User: The target is the simA domain protein from Escherichia.

Target sequence: MRKLLLPLLFMAGTVNAASSVKEICTDYTKYLGHVYGFAVSQDESMRKKLLSDMKRLKLSEAMVQQELYKVATNENAKYQYSRLLNPDANEINRSTFDYMVKACETAPDFAIPSWGGAGGEQCRQ

Starting binder sequence: QEKKEKFDYDEAEKVAETRDIEEIVEFVKEYPPKEAGKLLFFFLTYLFINGIDDEFVDEIYRRVQ

The two are predicted to dock like this:
Amino acid sequence: MRKLLLPLLFMAGTVNAASSVKEICTDYTKYLGHVYGFAVSQDESMRKKLLSDMKRLKLSEAMVQQELYKVATNENAKYQYSRLLNPDANEINRSTFDYMVKACETAPDFAIPSWGGAGGEQCRQ
Amino acid sequence: QEKKEKFDYDEAEKVAETRDIEEIVEFVKEYPPKEAGKLLFFFLTYLFINGIDDEFVDEIYRRVQ
């Protein structure tokens, strides 16, 4: 039993280690869009997407609450995050999404705790 | 001294508040590559939230890459 499980854990760990910076930063940017989506709609489907993001990116509840607070209290943040939810809707949304992906790529371990970064510091603004 | 190894958040915020591309780029370049990356993320997210146009931000990115 244990020997049969080892190859599966190996493959899962290998996949995680092989994830590109662009892939993880794309997932991070989608998460910020989901923060907006849940903040404005309270929709259960958006809540489920945030819970999935937390598992995939190893985000704490505190980090998610901090982003929700930012959207609730900063109209510029709310406006910009709204463009991350549907990047394919128009050229401006796509450009905004790609911007945030590029920003994350400058310091992925700082932006995303699952990469050993201190993600809370990015929310100081 | 400290600017060479670790950035100070209060100082970086004041630089970000200038919204001056030359000031920001020059500040980032005073740090070693890993710390400069964290600074760049800080500046880009600050500017992102404050609605600075993509052309301005792309120029910062190009100059520090």

Advisor: Every structure and change in binding described here comes from computer prediction, with nothing measured in the lab.

User: What is the verdict on changing the binder's isoleucine 49 to aspartate and tyrosine 61 to methionine?

Advisor: Beneficial, by prediction. In the binder's third helix, Ile49 lies against the target's Lys70, Asn76 and Ala77. Asp49 gives up Asn76 but adds a salt bridge with Lys70 and a backbone hydrogen bond with Ala77. In the fourth helix, Tyr61 rests on the target's Lys102 and Thr106, whereas Met61 only grazes Thr106. The new charge pair plausibly helps, though neither change is tried alone. This candidate becomes the parent, the design that further changes build on.

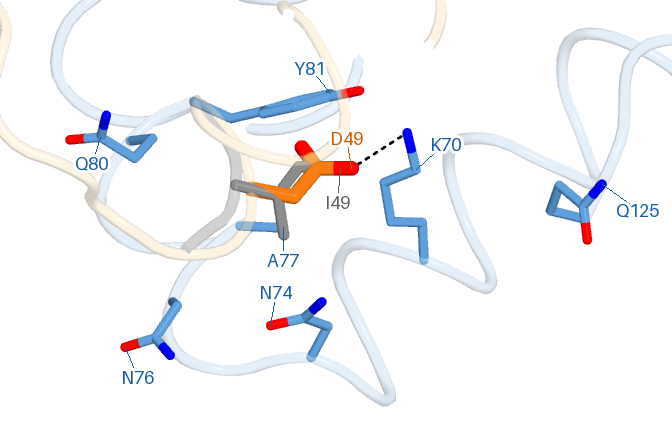
Isoleucine 49 to aspartate near the target's Lys70, Asn76 and Ala77, with the old side chain gray, the new one orange and target residues blue. Dashes in these pictures mark polar contacts in a single prediction; the text counts only contacts that most of the models share.

User: With asparagine 50 to glutamine, would the binder hold the target more firmly?

Advisor: Yes, more firmly in the prediction. Either side chain only brushes the target's Asn76. Nearby, the binder's Phe48 gains a backbone hydrogen bond to the target's Tyr99, while Asp49 loses its bond to Ala77. These contacts do not clearly explain the improvement. Gln50 joins the parent.

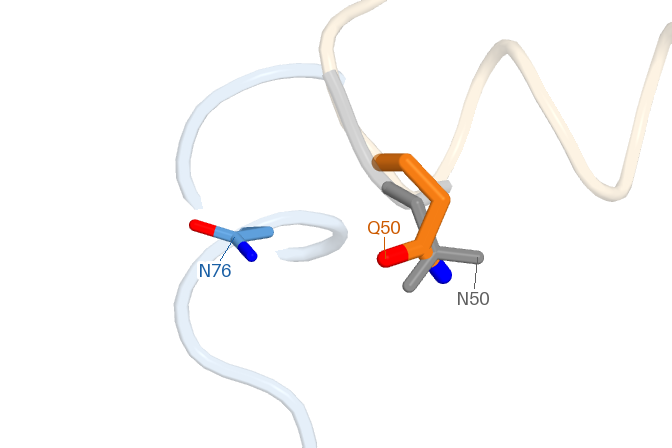
Asparagine 50 to glutamine beside the target's Asn76.

User: Quick check on phenylalanine 41 to tyrosine with phenylalanine 48 to tyrosine: gain, loss or wash?

Advisor: A large predicted loss. Both sit in the third helix. Phe41 nestles among the target's Ala103, Cys104, Phe110 and Ala111, and Phe48 among Gln80, Tyr81, Leu84, Thr96, Tyr99 and Met100. The candidate has no reliable bound arrangement. An added hydroxyl may be hard to accommodate in such largely nonpolar surroundings, at either site or both.

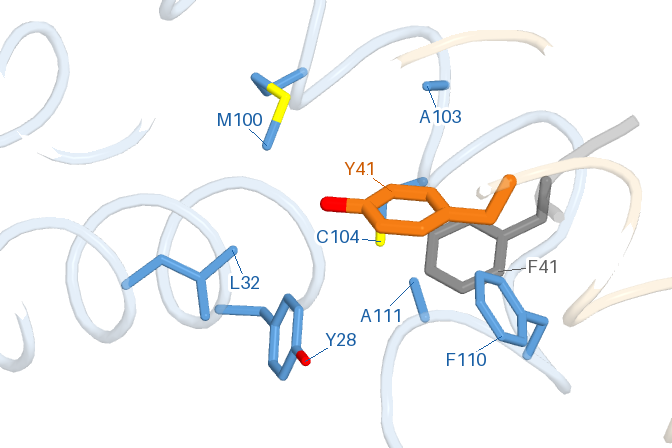
Phenylalanine 41 to tyrosine among the target's Tyr28, Ala103, Cys104, Phe110 and Ala111.

User: Does the threonine 45 to glutamate variant hold on more tightly?

Advisor: Seemingly not; its predicted grip loosens sharply. Thr45 sits between the two phenylalanines, against the target's Met100. With glutamate, the complex cannot be modelled with confidence. A longer, charged side chain probably fits poorly against this greasy patch.

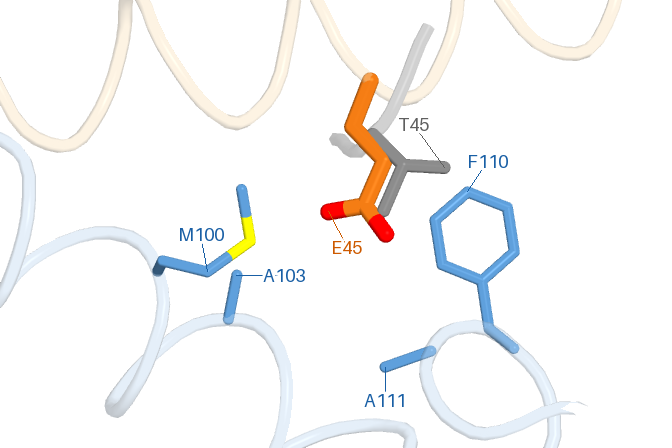
Threonine 45 to glutamate near the target's Met100 and Ala103.

User: Could lysine 38 to isoleucine give a tighter hold?

Advisor: No, a far looser hold is predicted. Lys38, in the third helix, leans on the target's Phe110, and the isoleucine candidate has no dependable placement. Lysine's flexible chain can lie along an aromatic ring while keeping its charge in water, which a shorter, branched side chain may be unable to mimic.

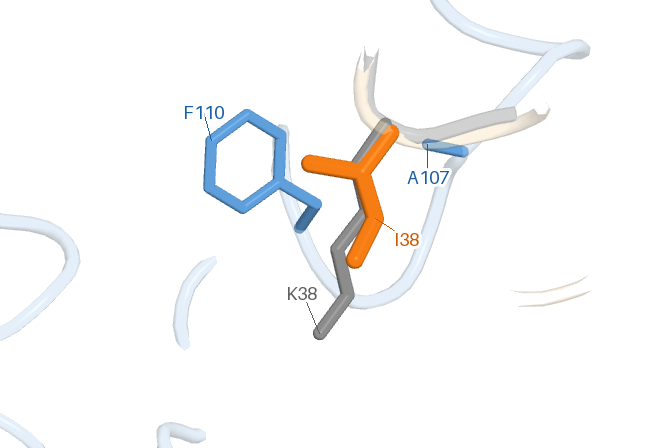
Lysine 38 to isoleucine, overlaid on the parent's pose, near the target's Ala107 and Phe110.

User: What is the verdict on isoleucine 52 to valine with valine 57 to alanine?

Advisor: Beneficial in the model. Position 52, in a loop, skims the target's Tyr99 before and after, and position 57, in the fourth helix, stays against that ring. The binder's Leu44 and Asp54 gain packing on Tyr99, and Asp49 recovers its backbone bond with Ala77, although Met61 leaves Thr106. Smaller side chains may let the binder settle around Tyr99. Both changes enter the parent.

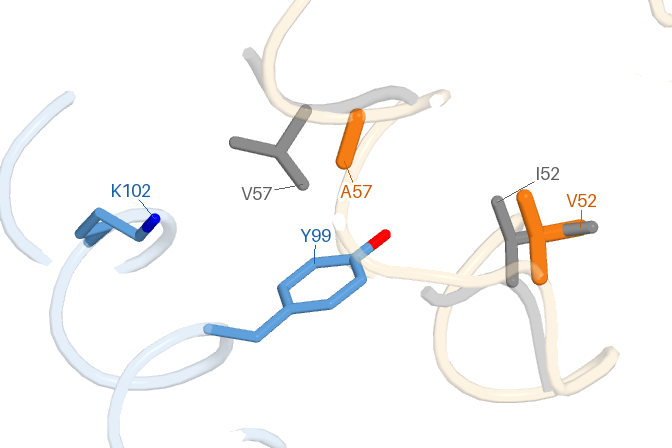
Isoleucine 52 to valine and valine 57 to alanine, with the target's Tyr99 and Lys102.

User: Would phenylalanine 41 to valine with aspartate 58 to asparagine make the hold firmer?

Advisor: No, it is predicted to be much less firm. Val41 touches the target's Thr106, Ala107, Phe110 and Ala111, but misses Tyr28, Ala103 and Cys104, which the parent's ring reaches. The backbone hydrogen bonds from binder positions 37 and 41 to Thr106 disappear. In the fourth helix, neutral Asn58 forfeits Asp58's salt bridge with the target's Lys102. Either change could be costly.

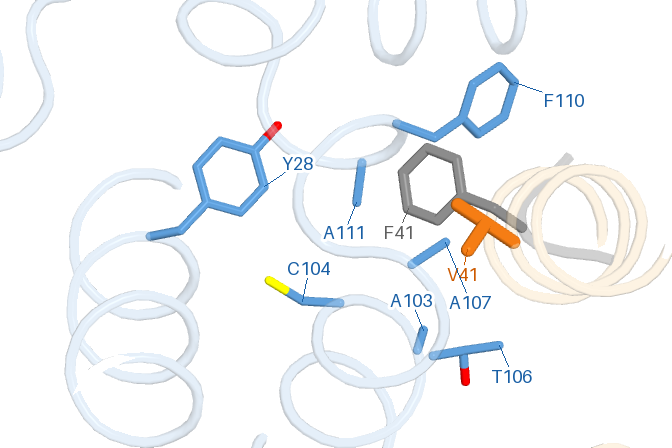
Phenylalanine 41 to valine among the target's Tyr28, Ala103, Cys104 and Phe110.

User: Gain, loss or wash for phenylalanine 41 to valine with glutamate 55 to aspartate?

Advisor: A large computed loss. Val41 makes the same shallow contacts, and the same bonds to Thr106 vanish, although the binder's Phe7 and Tyr9 now meet the target's Phe110. Position 55, in the fourth helix, makes no lasting contact with either side chain, so the missing ring is the likelier cause.

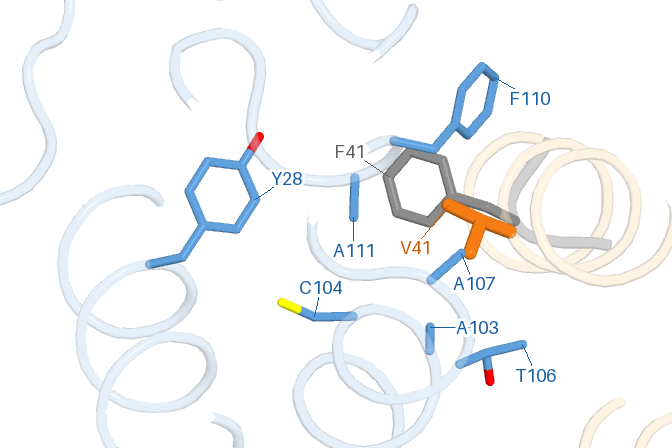
Phenylalanine 41 to valine near the target's Thr106, Ala107, Phe110 and Ala111.

User: Does the variant with phenylalanine 41 to valine and aspartate 54 to leucine hold on more tightly?

Advisor: Seemingly not; its predicted grip loosens, though less than in the other Val41 candidates. Valine again falls short of Tyr28, Ala103 and Cys104. In the fourth helix, Leu54 trades aspartate's hydrogen bond with the target's Ser95 for packing on Thr96, while keeping Tyr99. Elsewhere, the binder's Met61 reaches Tyr99 and Gln50 bonds to Asn76, but Gly37 and Phe48 lose their bonds to Thr106 and Tyr99, respectively. Leucine's nonpolar contact may soften the damage. The parent stands.

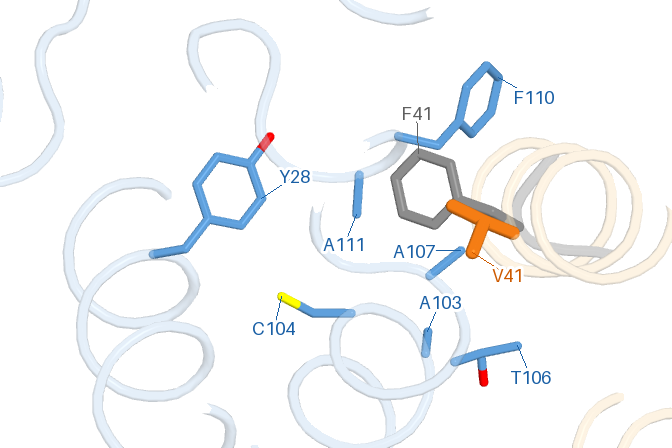
Phenylalanine 41 to valine, with the target's Tyr28, Ala103, Thr106 and Phe110.

User: Could leucine 44 to lysine with aspartate 49 to arginine tighten the hold?

Advisor: No, the modelled hold is far looser. Leu44, in the third helix, covers the target's Tyr99 and Ala103, while Asp49 pairs with Lys70. No convincing complex emerges for the candidate. Lysine may bury a charge, and arginine may repel Lys70, but their effects cannot be separated.

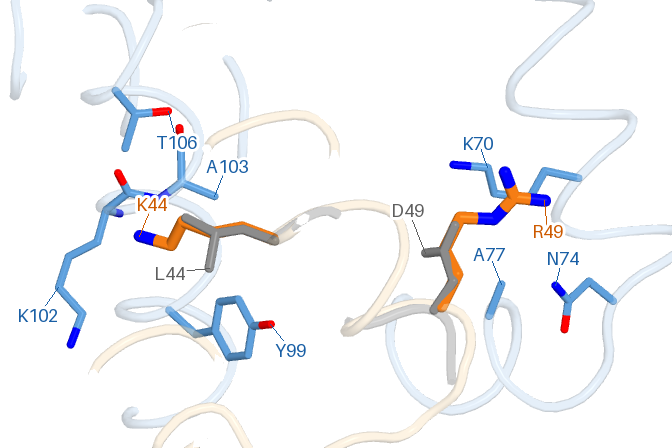
Leucine 44 to lysine and aspartate 49 to arginine, overlaid on the parent's pose, near the target's Lys70, Tyr99 and Ala103.

User: What is the verdict on leucine 40 to valine with aspartate 49 to asparagine?

Advisor: Strongly detrimental, by prediction. Val40, in the third helix, keeps leucine's contact with the target's Thr106. Asn49 retains its packing and backbone bond with Ala77 but loses Lys70. The binder's Tyr9 and Asp10 pick up the target's Arg124, without rescuing the candidate. Since asparagine resembles aspartate in shape, the lost charge is a reasonable suspect, though valine may contribute.

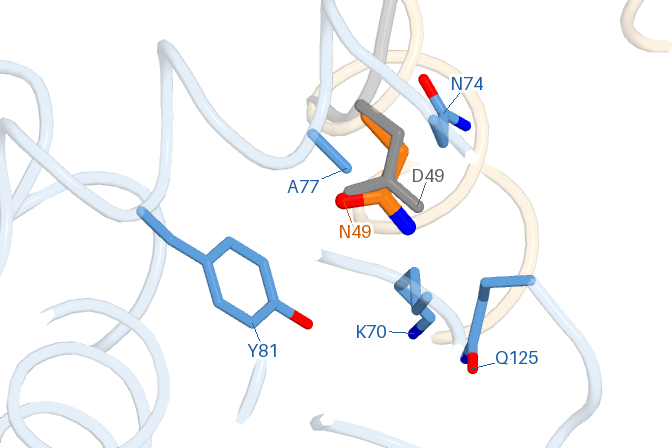
Aspartate 49 to asparagine near the target's Lys70 and Ala77.

User: With leucine 40 to lysine and aspartate 49 to alanine, would the binder hold more firmly?

Advisor: No, much less firmly in the prediction. The parent's Leu40 meets Thr106 and its Asp49 meets Lys70, whereas this candidate's position on the target is uncertain. Alanine cannot form the salt bridge, and lysine brings charge to a packing contact, so both may hurt.

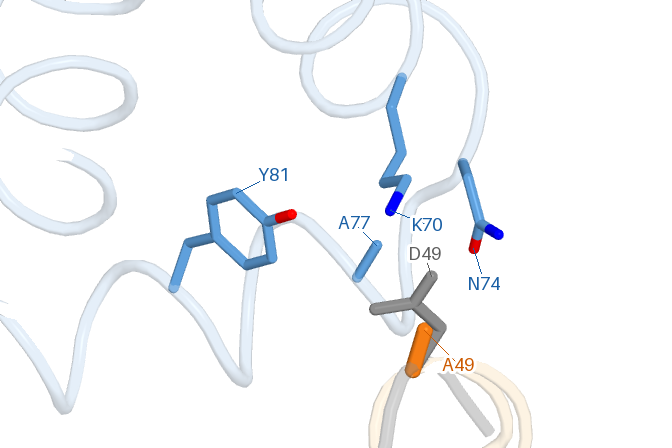
Aspartate 49 to alanine, overlaid on the parent's pose, near the target's Lys70 and Ala77.

User: Quick check on phenylalanine 41 to glutamate with leucine 44 to methionine: gain, loss or wash?

Advisor: A large predicted loss. Phe41 and Leu44 flank the target's Ala103 in the parent, and no trustworthy arrangement remains after the changes. Methionine is a fairly mild substitute, so an acid in the ring's nonpolar pocket seems the greater problem.

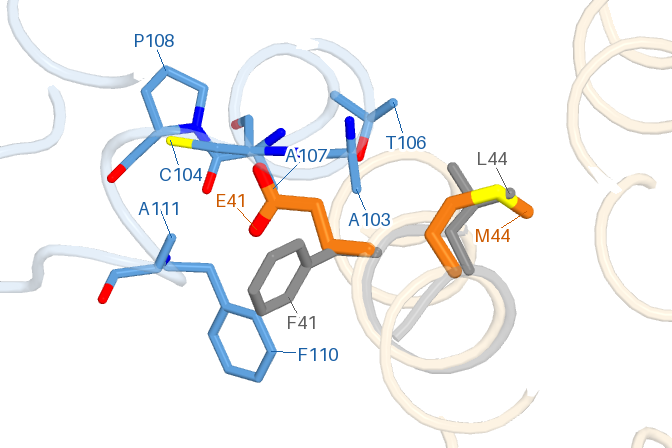
Phenylalanine 41 to glutamate and leucine 44 to methionine, overlaid on the parent's pose, near the target's Ala103, Cys104 and Phe110.

User: Does the variant with threonine 45 to methionine and alanine 57 to phenylalanine hold on more tightly?

Advisor: Seemingly not; the computed grip is far weaker. Thr45 and Ala57 fit against the target's Met100 and Tyr99, respectively, and the bulkier pair cannot be placed reliably. Both replacements are hydrophobic, so crowding at one or both sites is a plausible cause.

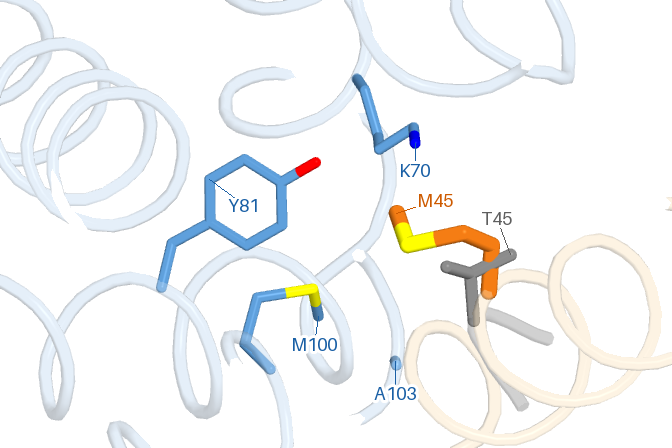
Threonine 45 to methionine near the target's Tyr81, Met100 and Ala103.

User: Could threonine 45 to glutamate give the current parent a tighter hold?

Advisor: No, the predicted hold is again far looser. Threonine's contact with Met100 gives way to an uncertain complex, as it does with the earlier parent. Every longer side chain tried here comes with a loss, suggesting limited room.

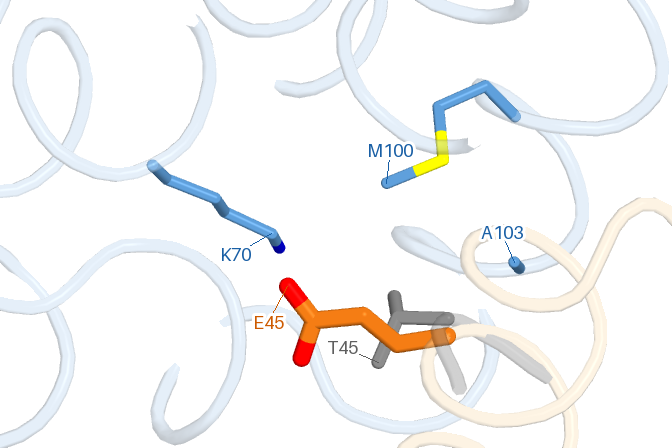
Threonine 45 to glutamate, with the target's Lys70, Met100 and Ala103.

User: What is the verdict on phenylalanine 48 to tyrosine with aspartate 53 to threonine?

Advisor: Strongly detrimental in the model. Phe48 fills the pocket around the target's Tyr81, Leu84 and Met100, while Asp53, in a loop, hardly reaches Tyr99. The candidate finds no credible binding position. Both Tyr48 candidates fare badly, which points toward the hydroxyl without isolating it.

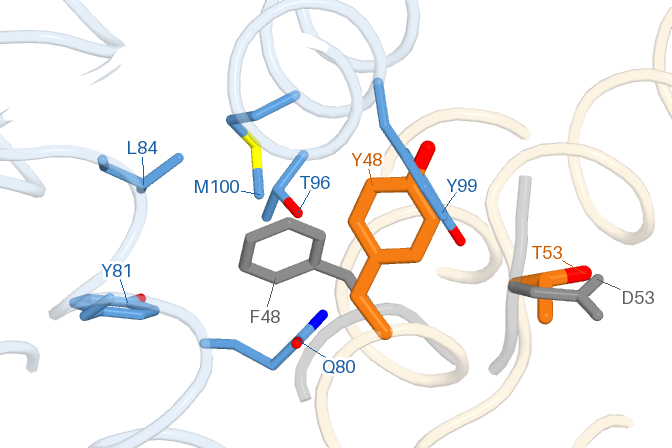
Phenylalanine 48 to tyrosine and aspartate 53 to threonine, overlaid on the parent's pose, near the target's Tyr81, Leu84, Tyr99 and Met100.

User: Which design comes out best, and what does this target want from a binder?

Advisor: The best is the current parent, carrying Asp49, Gln50, Val52, Ala57 and Met61. Its interface is confidently modelled, and its predicted binding is far better than the starting design's.

Final sequence: QEKKEKFDYDEAEKVAETRDIEEIVEFVKEYPPKEAGKLLFFFLTYLFDQGVDDEFADEIMRRVQ

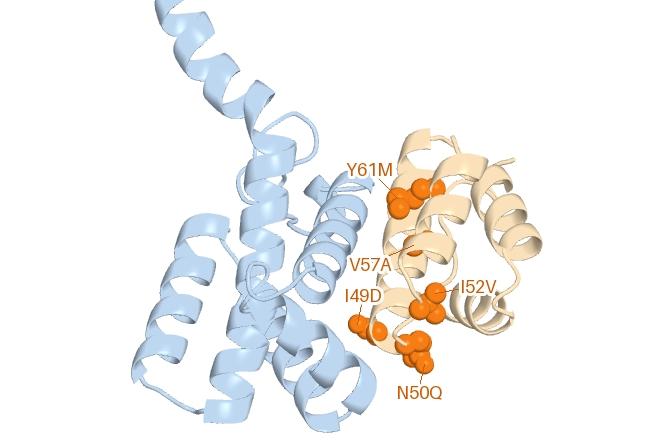
The whole final complex, with the target pale blue, the binder pale orange and side chains that differ from the start as orange spheres.

Advisor: The predictions favor a third helix anchored by Phe41, in the target's pocket around Ala103 and Phe110, and Phe48, beside Tyr81 and Met100. Around these rings, they favor nonpolar Leu40 and Leu44, compact Thr45 against Met100, and flexible Lys38 along Phe110. Small side chains at binder positions 52 and 57 appear to suit the target's Tyr99, and glutamine is preferred over asparagine at 50.

Complementary charges frame this core: the binder's Asp49 pairs with Lys70, Asp58 with Lys102, and Lys34, which is never varied, with Asp109.

The predictions disfavor glutamate at 45 and isoleucine at 38 most directly. Paired changes also argue against replacing either phenylalanine, adding charge at 40 or 44, adding bulk at 45 or 57, and removing the acid at 49.